The target is the bacterial divalent-cation tolerance protein CutA.

Target sequence: MSLFLVYCPYPTKSQAEQAAKNAVSKKLAVCANIFQSDSIYEWKGELVHDSERVVIFKTIEQKVEELKKFVEENHPYELPAIITFGPSEVNLPYLEWAKGQLL

Starting minibinder sequence: GKMSSKEIYEEAKKEIEKAAEEEGEDASFFMMGILKKYVEASGDEEKRERYRELYKLDPSDLEAFLEILEILFQ

Backbone model:
């Protein structure tokens, strides 16, 4: 058993924080890190420059699908990027703590 | 079937008000999900474009979400 990371940008700090808080409190993630980012992409033929908050949720394999659904259903974007990384190699004390929080 | 703007407004308002009552301090997170759901159900690109501008206002309470709902569907 290892940790998975779930990456998802949000449009504002408050919305990222609410997503992180709710995922942790509902035991879908053990932790979430929130990062300020600048996003550059093309939308309807226009180059867009957005300020976003990237949330990286840390969770276990058993929770990944439920977490992804939770994030998507409550996300302000119509087409949120929800990108899963894992399995990972994790220092054992941290992994055991994370499992204890989610199981 | 496809719901009219008025029908969507009334149904979304009921769900948003219920979330405000049931979810307490977490309500804005769930109200956002409800709002998006009804915007998508409308099938109306003009409302989708309007919505994309409105969620950036970072609505945080029941009154704010009801105002956005009114803008979109009234």
């Amino acid at each position: 058993m290892s940790l998975f990371l779930v990456y998802c940008p949000y449009p504002t700090k408050s919305q990222a924080e609410q997503a992180a808080k709710n995922a942790v409190s509902k035991k879908l993630a053990v932790c979430a890190n929130i990062f300020q980012s600048d996003s550059i992409y093309e939308w309807k033929g226009e180059l867009v420059h957005d300020s976003e908050r990237v949330v990286i949720f840390k969770t276990i394999e058993q929770k990944v699908e439920e977490l992804k659904k939770f994030v998507e259903e409550n996300h302000p974007y119509e087409l949120p990027a929800i990108i899963t990384f894992g399995p990972s190699e994790v220092n054992l004390p941290y992994l055991e703590w994370a499992k204890g929080q989610l199981l | 079937g496809k719901m009219s703007s008025k029908e969507i407004y009334e149904e979304a308002k009921k769900e948003i008000e219920k979330a405000a009552e049931e979810e307490g301090e977490d309500a804005s997170f769930f109200m956002m999900g409800i709002l998006k759901k009804y915007v998508e159900a409308s099938g109306d690109e003009e409302k989708r474009e309007r919505y994309r501008e409105l969620y950036k206002l970072d609505p945080s309470d029941l009154e704010a979400f009801l105002e956005i709902l009114e803008i979109l569907f009234q």

All structures and outcomes here come from computation, and none has been measured in an experiment.

The first candidate, Ser28Val in helix 2 of the binder, leaves predicted binding about the same. Serine hydrogen-bonds to the target's Gln18, while valine rests against that residue instead. A polar contact seems to have been traded for a nonpolar one of similar worth, and the starting sequence remains the working design.

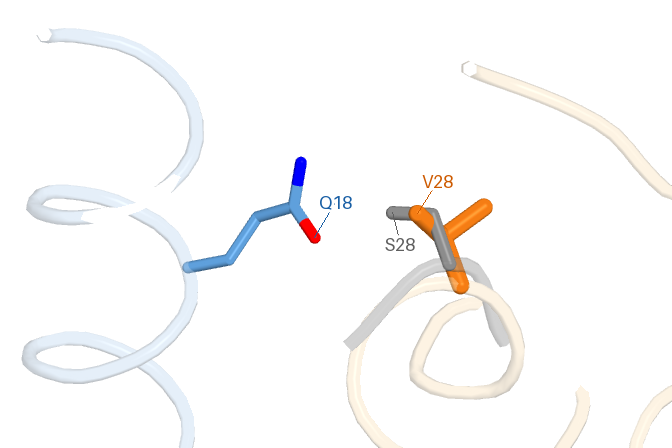
Ser28Val beside target Gln18, with the old side chain in gray, the new one in orange and target residues in blue. Here and below, any dashes link polar atoms that lie close in one sampled model; the text goes by what most predictions agree on, which may be fewer bonds.

Tyr55Lys, in helix 3, is predicted to bind far worse. The tyrosine lies against target Pro11, Pro76 and Tyr77 and makes a backbone hydrogen bond to target Gln15; with lysine, the binder cannot be placed reliably. Aromatic rings pair well with prolines, and a flexible, charged chain probably cannot supply the same flat surface. Tyr55 stays.

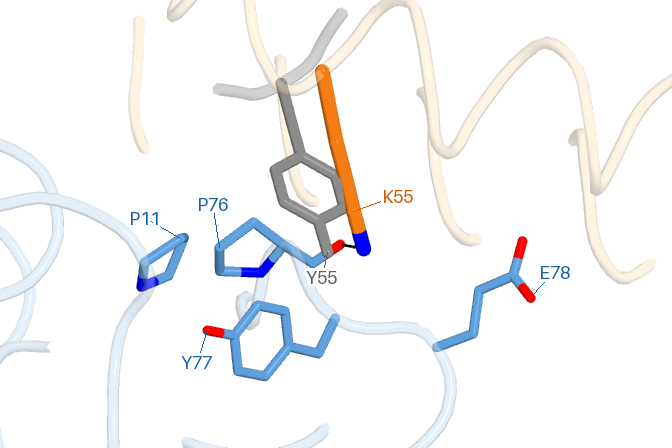
Tyr55Lys with target Pro11, Pro76, Tyr77 and Glu78.

With Glu40Arg in helix 2, predicted binding is stronger. The glutamate only grazes the target's Glu78, which shares its negative charge, whereas arginine lies along Glu78 and hydrogen-bonds to its backbone. Reversing the charge likely removes a repulsion while adding a long hydrogen-bond donor. This candidate becomes the working design.

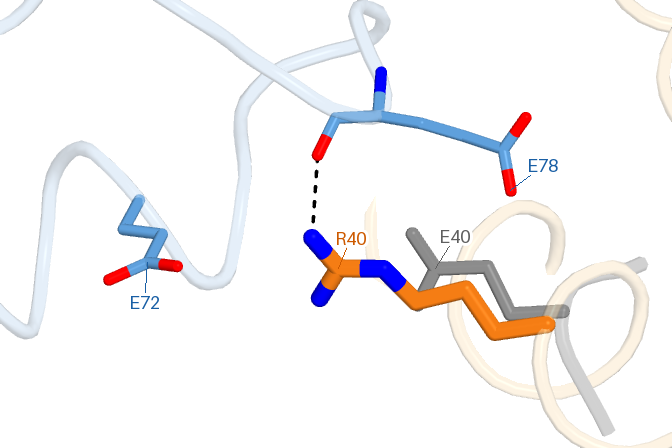
Glu40Arg with target Glu72 and Glu78.

Arg52Leu, in helix 3, is inferior by the score and is dropped. Arginine leans on target Trp43, but leucine loses that contact and scarcely reaches target Glu78. Elsewhere, binder Tyr51 no longer rests on target Pro76, and salt bridges to target Lys21 and Lys44 disappear. The shorter, uncharged side chain appears poorly suited to spanning this gap.

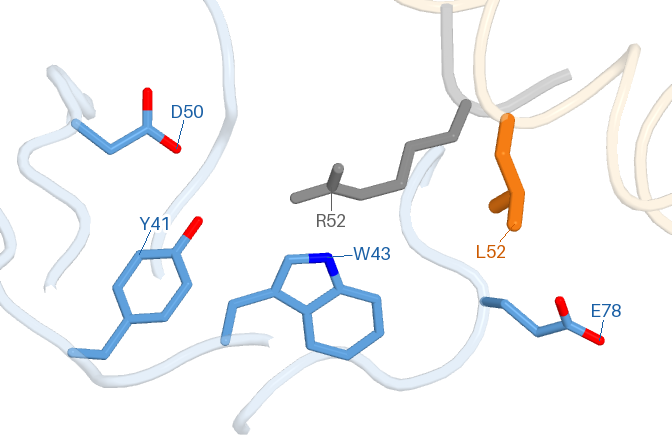
Arg52Leu among target Tyr41, Trp43, Asp50 and Glu78.

Phe29Tyr+Lys36Glu, both in helix 2, is expected to reduce affinity sharply. In the working design, Phe29 nestles among target Gln18, Ala19, Asn22, Phe70 and Asn74, and Lys36 hydrogen-bonds to the backbone of target Glu72, His75 and Tyr77. The candidate yields no trustworthy model of the complex. An added hydroxyl may crowd the site around the ring, and glutamate cannot donate hydrogen bonds to backbone carbonyls as lysine does. Either or both could be responsible, and neither is kept.

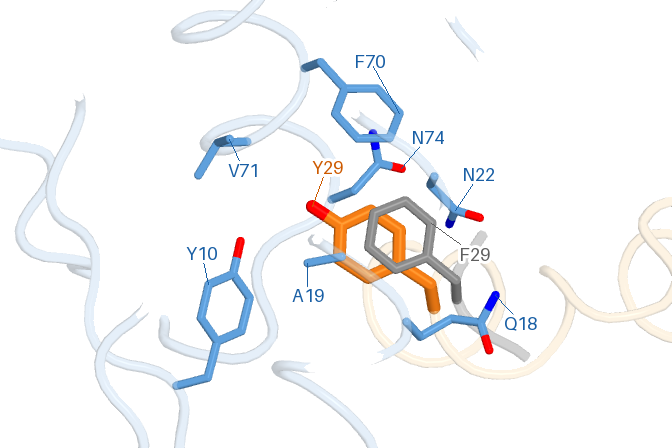
Phe29Tyr surrounded by target residues including Gln18, Ala19, Asn22, Phe70 and Asn74.

Ser42Ala+Asp58Glu is superior by the score, and both replacements enter the working design. Position 42, in helix 2, has no consistent contact with the target as either residue. At loop position 58, glutamate keeps aspartate's hydrogen bond and packing with target Thr12 but loses the bond to target Gln15. Other contacts shift, with binder Lys56 now meeting target Pro11. Alanine may stabilize the helix, but the contacts give no clear explanation, and the two effects cannot be separated here.

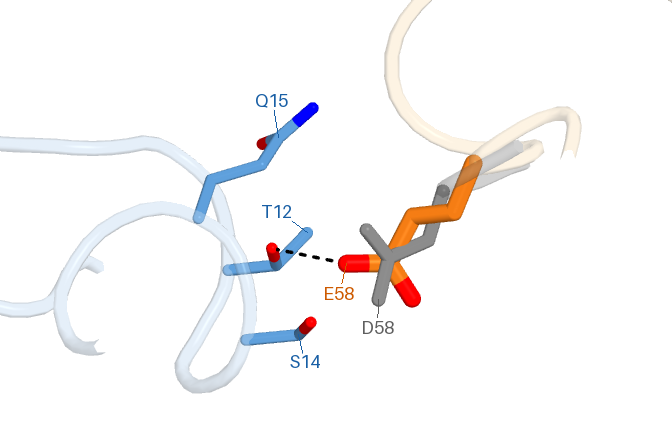
Asp58Glu with target Thr12, Ser14 and Gln15.

Arg52Ile makes predicted binding much weaker. In the current working design, the arginine both touches target Trp43 and forms a salt bridge with target Glu78, while isoleucine makes no lasting target contact. Taken with the leucine result, this suggests that the position needs reach and positive charge more than hydrophobic bulk. Arginine is retained.

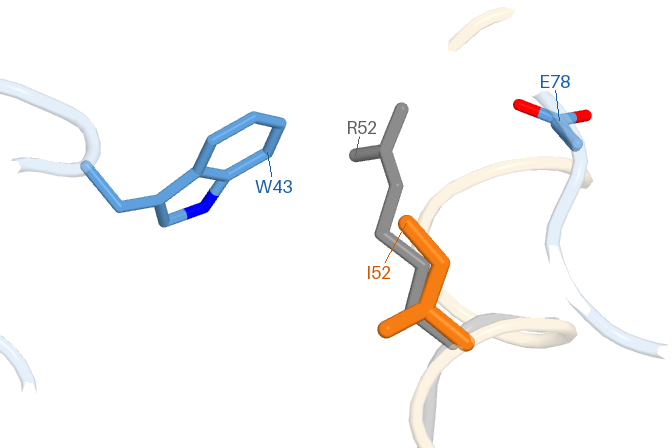
Arg52Ile with target Trp43 and Glu78.

Ala27Asn, in the loop before helix 2, is expected to enhance affinity. Alanine has no regular partner on the target, but the asparagine amide hydrogen-bonds to target Asn22. Binder Glu23 also gains a salt bridge to target Lys26, although a few contacts go, including the bridge from binder Asp26 to target Lys21. A small polar group plausibly helps seat this loop against the target helix, and Asn27 is carried forward.

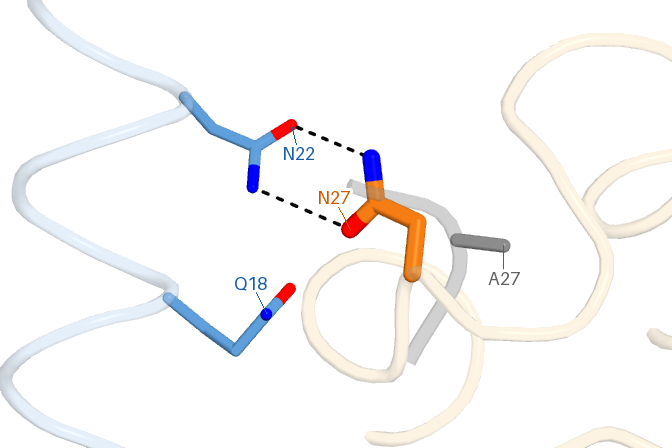
Ala27Asn near target Gln18 and Asn22, with the old binder overlaid on the new pose.

Glu58Asp, which restores the starting residue, is predicted to bind better and is adopted. Glutamate at this stage touches target Thr12 and hydrogen-bonds to target Ser14; aspartate keeps the Thr12 packing and bonds to both Thr12 and Gln15. Being one methylene shorter seems to place the carboxylate better. This hints that the earlier paired gain came from Ser42Ala, though that replacement is never tested alone and Asn27 has since changed the background.

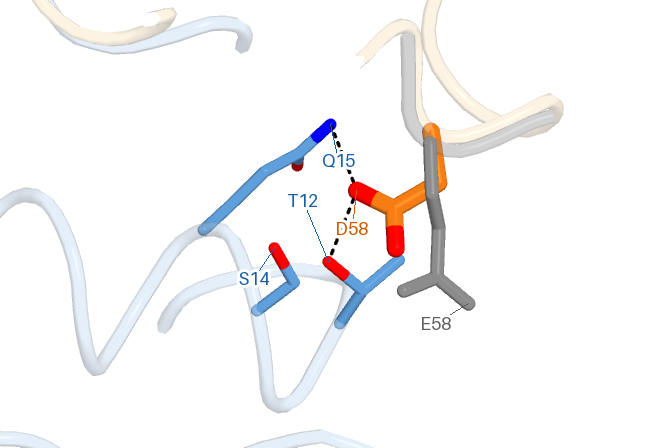
Glu58Asp with target Thr12, Ser14 and Gln15.

Next door, Pro59Thr is far inferior by the score. Proline only brushes target Gln15, and threonine has no persistent contact, so little is lost locally. Farther away, binder Glu23, Asn27 and Arg40 lose their respective links to target Lys26, Asn22 and Glu78, while other contacts form. Proline's rigid ring may hold the loop in a shape that supports the overall fit, and it stays in place.

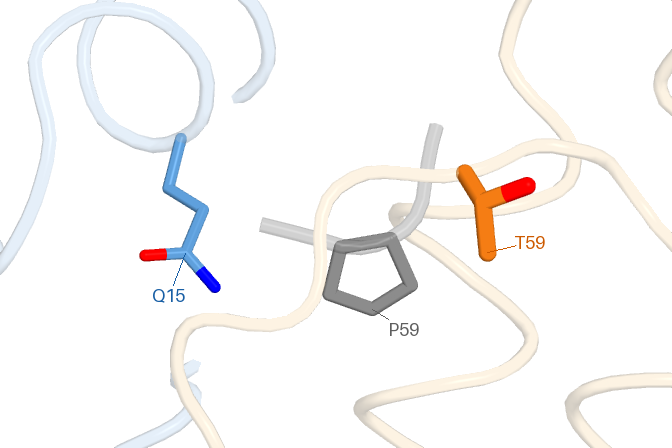
Pro59Thr beside target Gln15.

For Asp58Tyr, predicted binding is much weaker, so the working design keeps aspartate. Tyrosine still lies against target Thr12 but makes neither of the hydrogen bonds to Thr12 and Gln15, and binder Tyr55 loses its backbone bond to Gln15 too. Of the three residues tried here, the compact carboxylate appears to match this polar patch best.

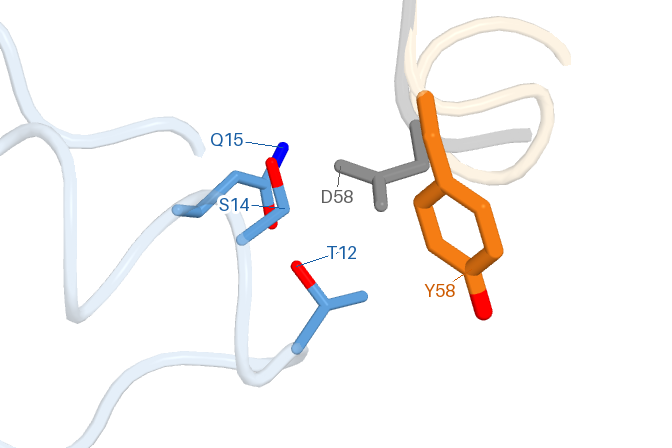
Asp58Tyr with target Thr12, Ser14 and Gln15.

Phe30Ala, in helix 2, is expected to reduce affinity greatly and is set aside. The phenyl ring covers target Asn22, Lys26 and Phe70, whereas alanine manages only a glancing contact with target Asn74. A methyl group presumably leaves bare the surface offered by the target's aromatic ring and the hydrocarbon stem of its lysine.

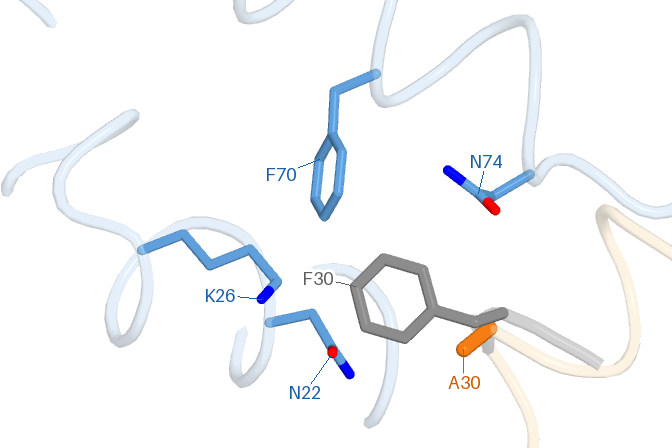
Phe30Ala with target Asn22, Lys26, Phe70 and Asn74.

Phe30Gly is also predicted to bind far worse than the working design. Glycine gives up the same three contacts and hardly reaches target Asn74. It may loosen the helix as well, but since helix-friendly alanine also fares badly, the missing ring is the simpler explanation. Phe30 remains.

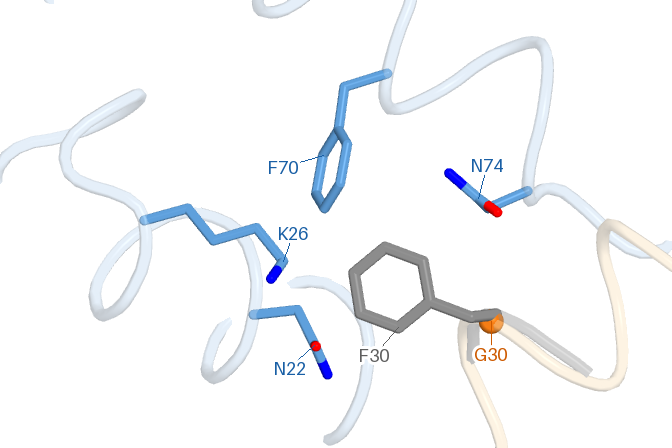
Phe30Gly with target Asn22, Lys26, Phe70 and Asn74.

Phe29Trp+Tyr51Phe proves markedly inferior by the score and is not kept. Tryptophan touches the same target residues as Phe29, so its extra bulk finds no new partner. In helix 3, Tyr51 rests on target Pro76 and hydrogen-bonds to its backbone; phenylalanine, lacking the hydroxyl, loses the bond and most of the contact. Binder Asp58 also loses its bond to target Gln15. The missing hydroxyl is a plausible cause, but crowding by tryptophan cannot be excluded.

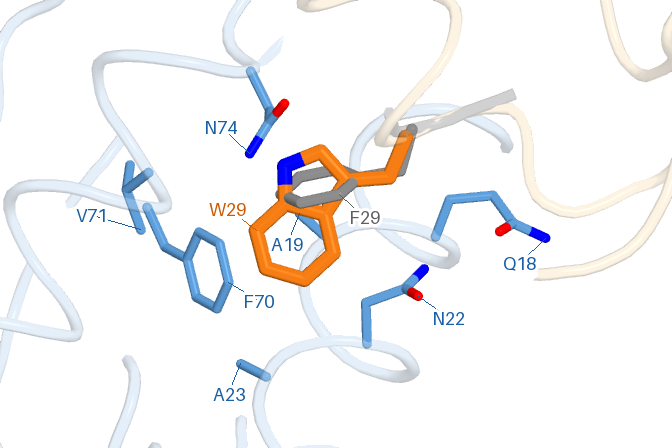
Phe29Trp amid target residues including Gln18, Ala19, Asn22, Phe70 and Asn74.

With Met32Asn in helix 2, predicted binding is far weaker. Methionine presses against target Pro76, while asparagine merely skims target Gln15, Asn74 and Pro76, and the bond from binder Asp58 to Gln15 is again lost. A long nonpolar chain probably suits the proline ring better than a short amide that finds no hydrogen-bond partner. Methionine is kept.

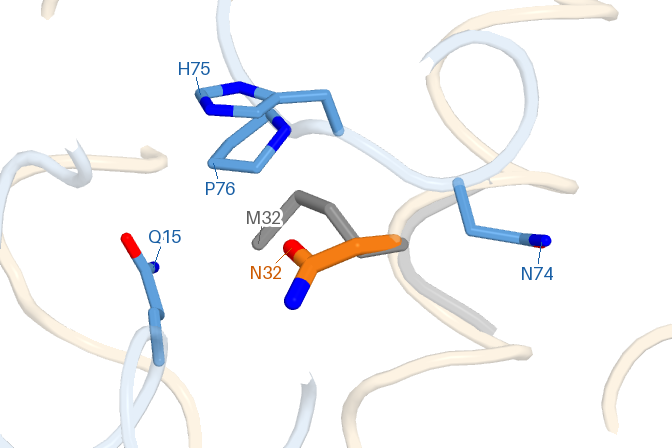
Met32Asn with target Gln15, Asn74, His75 and Pro76.

Gly33Ala, also in helix 2, is predicted to bind much worse and is discarded. Glycine sits just within reach of target Glu73 and Asn74, and the new methyl group bears on Asn74. Although some contacts are gained, binder Glu23, Asn27 and Arg40 lose their polar links to the target. The helix may approach so closely here that even one added carbon shifts its seating.

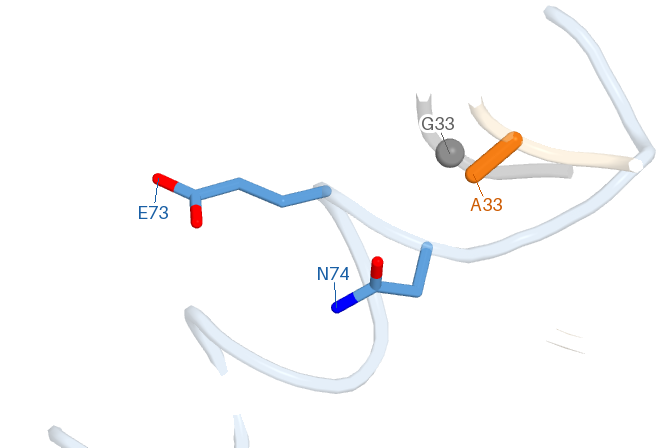
Gly33Ala with target Glu73 and Asn74.

The best design overall is the working design reached after Glu58Asp, which differs from the start by Ala27Asn+Glu40Arg+Ser42Ala. It is predicted to bind far better than the starting minibinder, and its interface is modelled with confidence.

Final sequence: GKMSSKEIYEEAKKEIEKAAEEEGEDNSFFMMGILKKYVRAAGDEEKRERYRELYKLDPSDLEAFLEILEILFQ

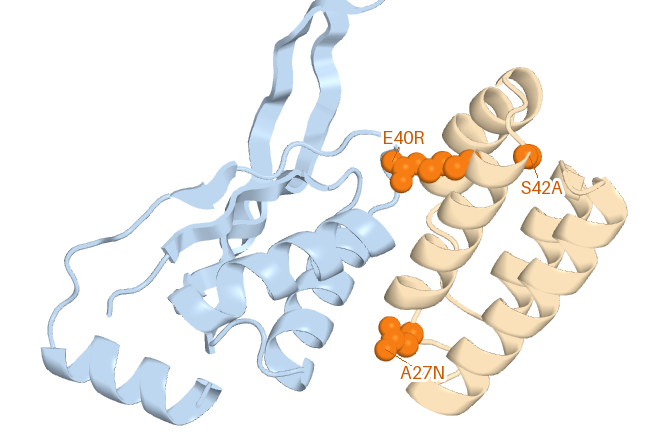
The final complex, with the target in pale blue, the binder in pale orange and the side chains that differ from the start as orange spheres.

Against CutA, the predictions favor a binder with an aromatic and nonpolar center: Phe29 and Phe30 against the target surface around Asn22 and Phe70, and Met32, Tyr51 and Tyr55 gathered around target Pro76. Around that center they favor donors that reach the target backbone, namely Lys36, Arg40 and the Tyr51 hydroxyl, and long, positive side chains near target Glu78, supplied by Arg40, Arg48 and Arg52. In the loops, short polar residues fit best, with Asn27 meeting target Asn22 and Asp58 meeting target Thr12 and Gln15.

The predictions disfavor removing the rings at binder positions 30 and 55, putting a short polar residue at 32, placing branched hydrophobic residues at 52, or adding a bulky ring at 58. Replacements at 29, 36 and 51 also look risky, though they are tested only in pairs. Gly33 and Pro59 are best preserved too: they make little contact with the target, yet the replacement tried at each greatly weakens predicted binding.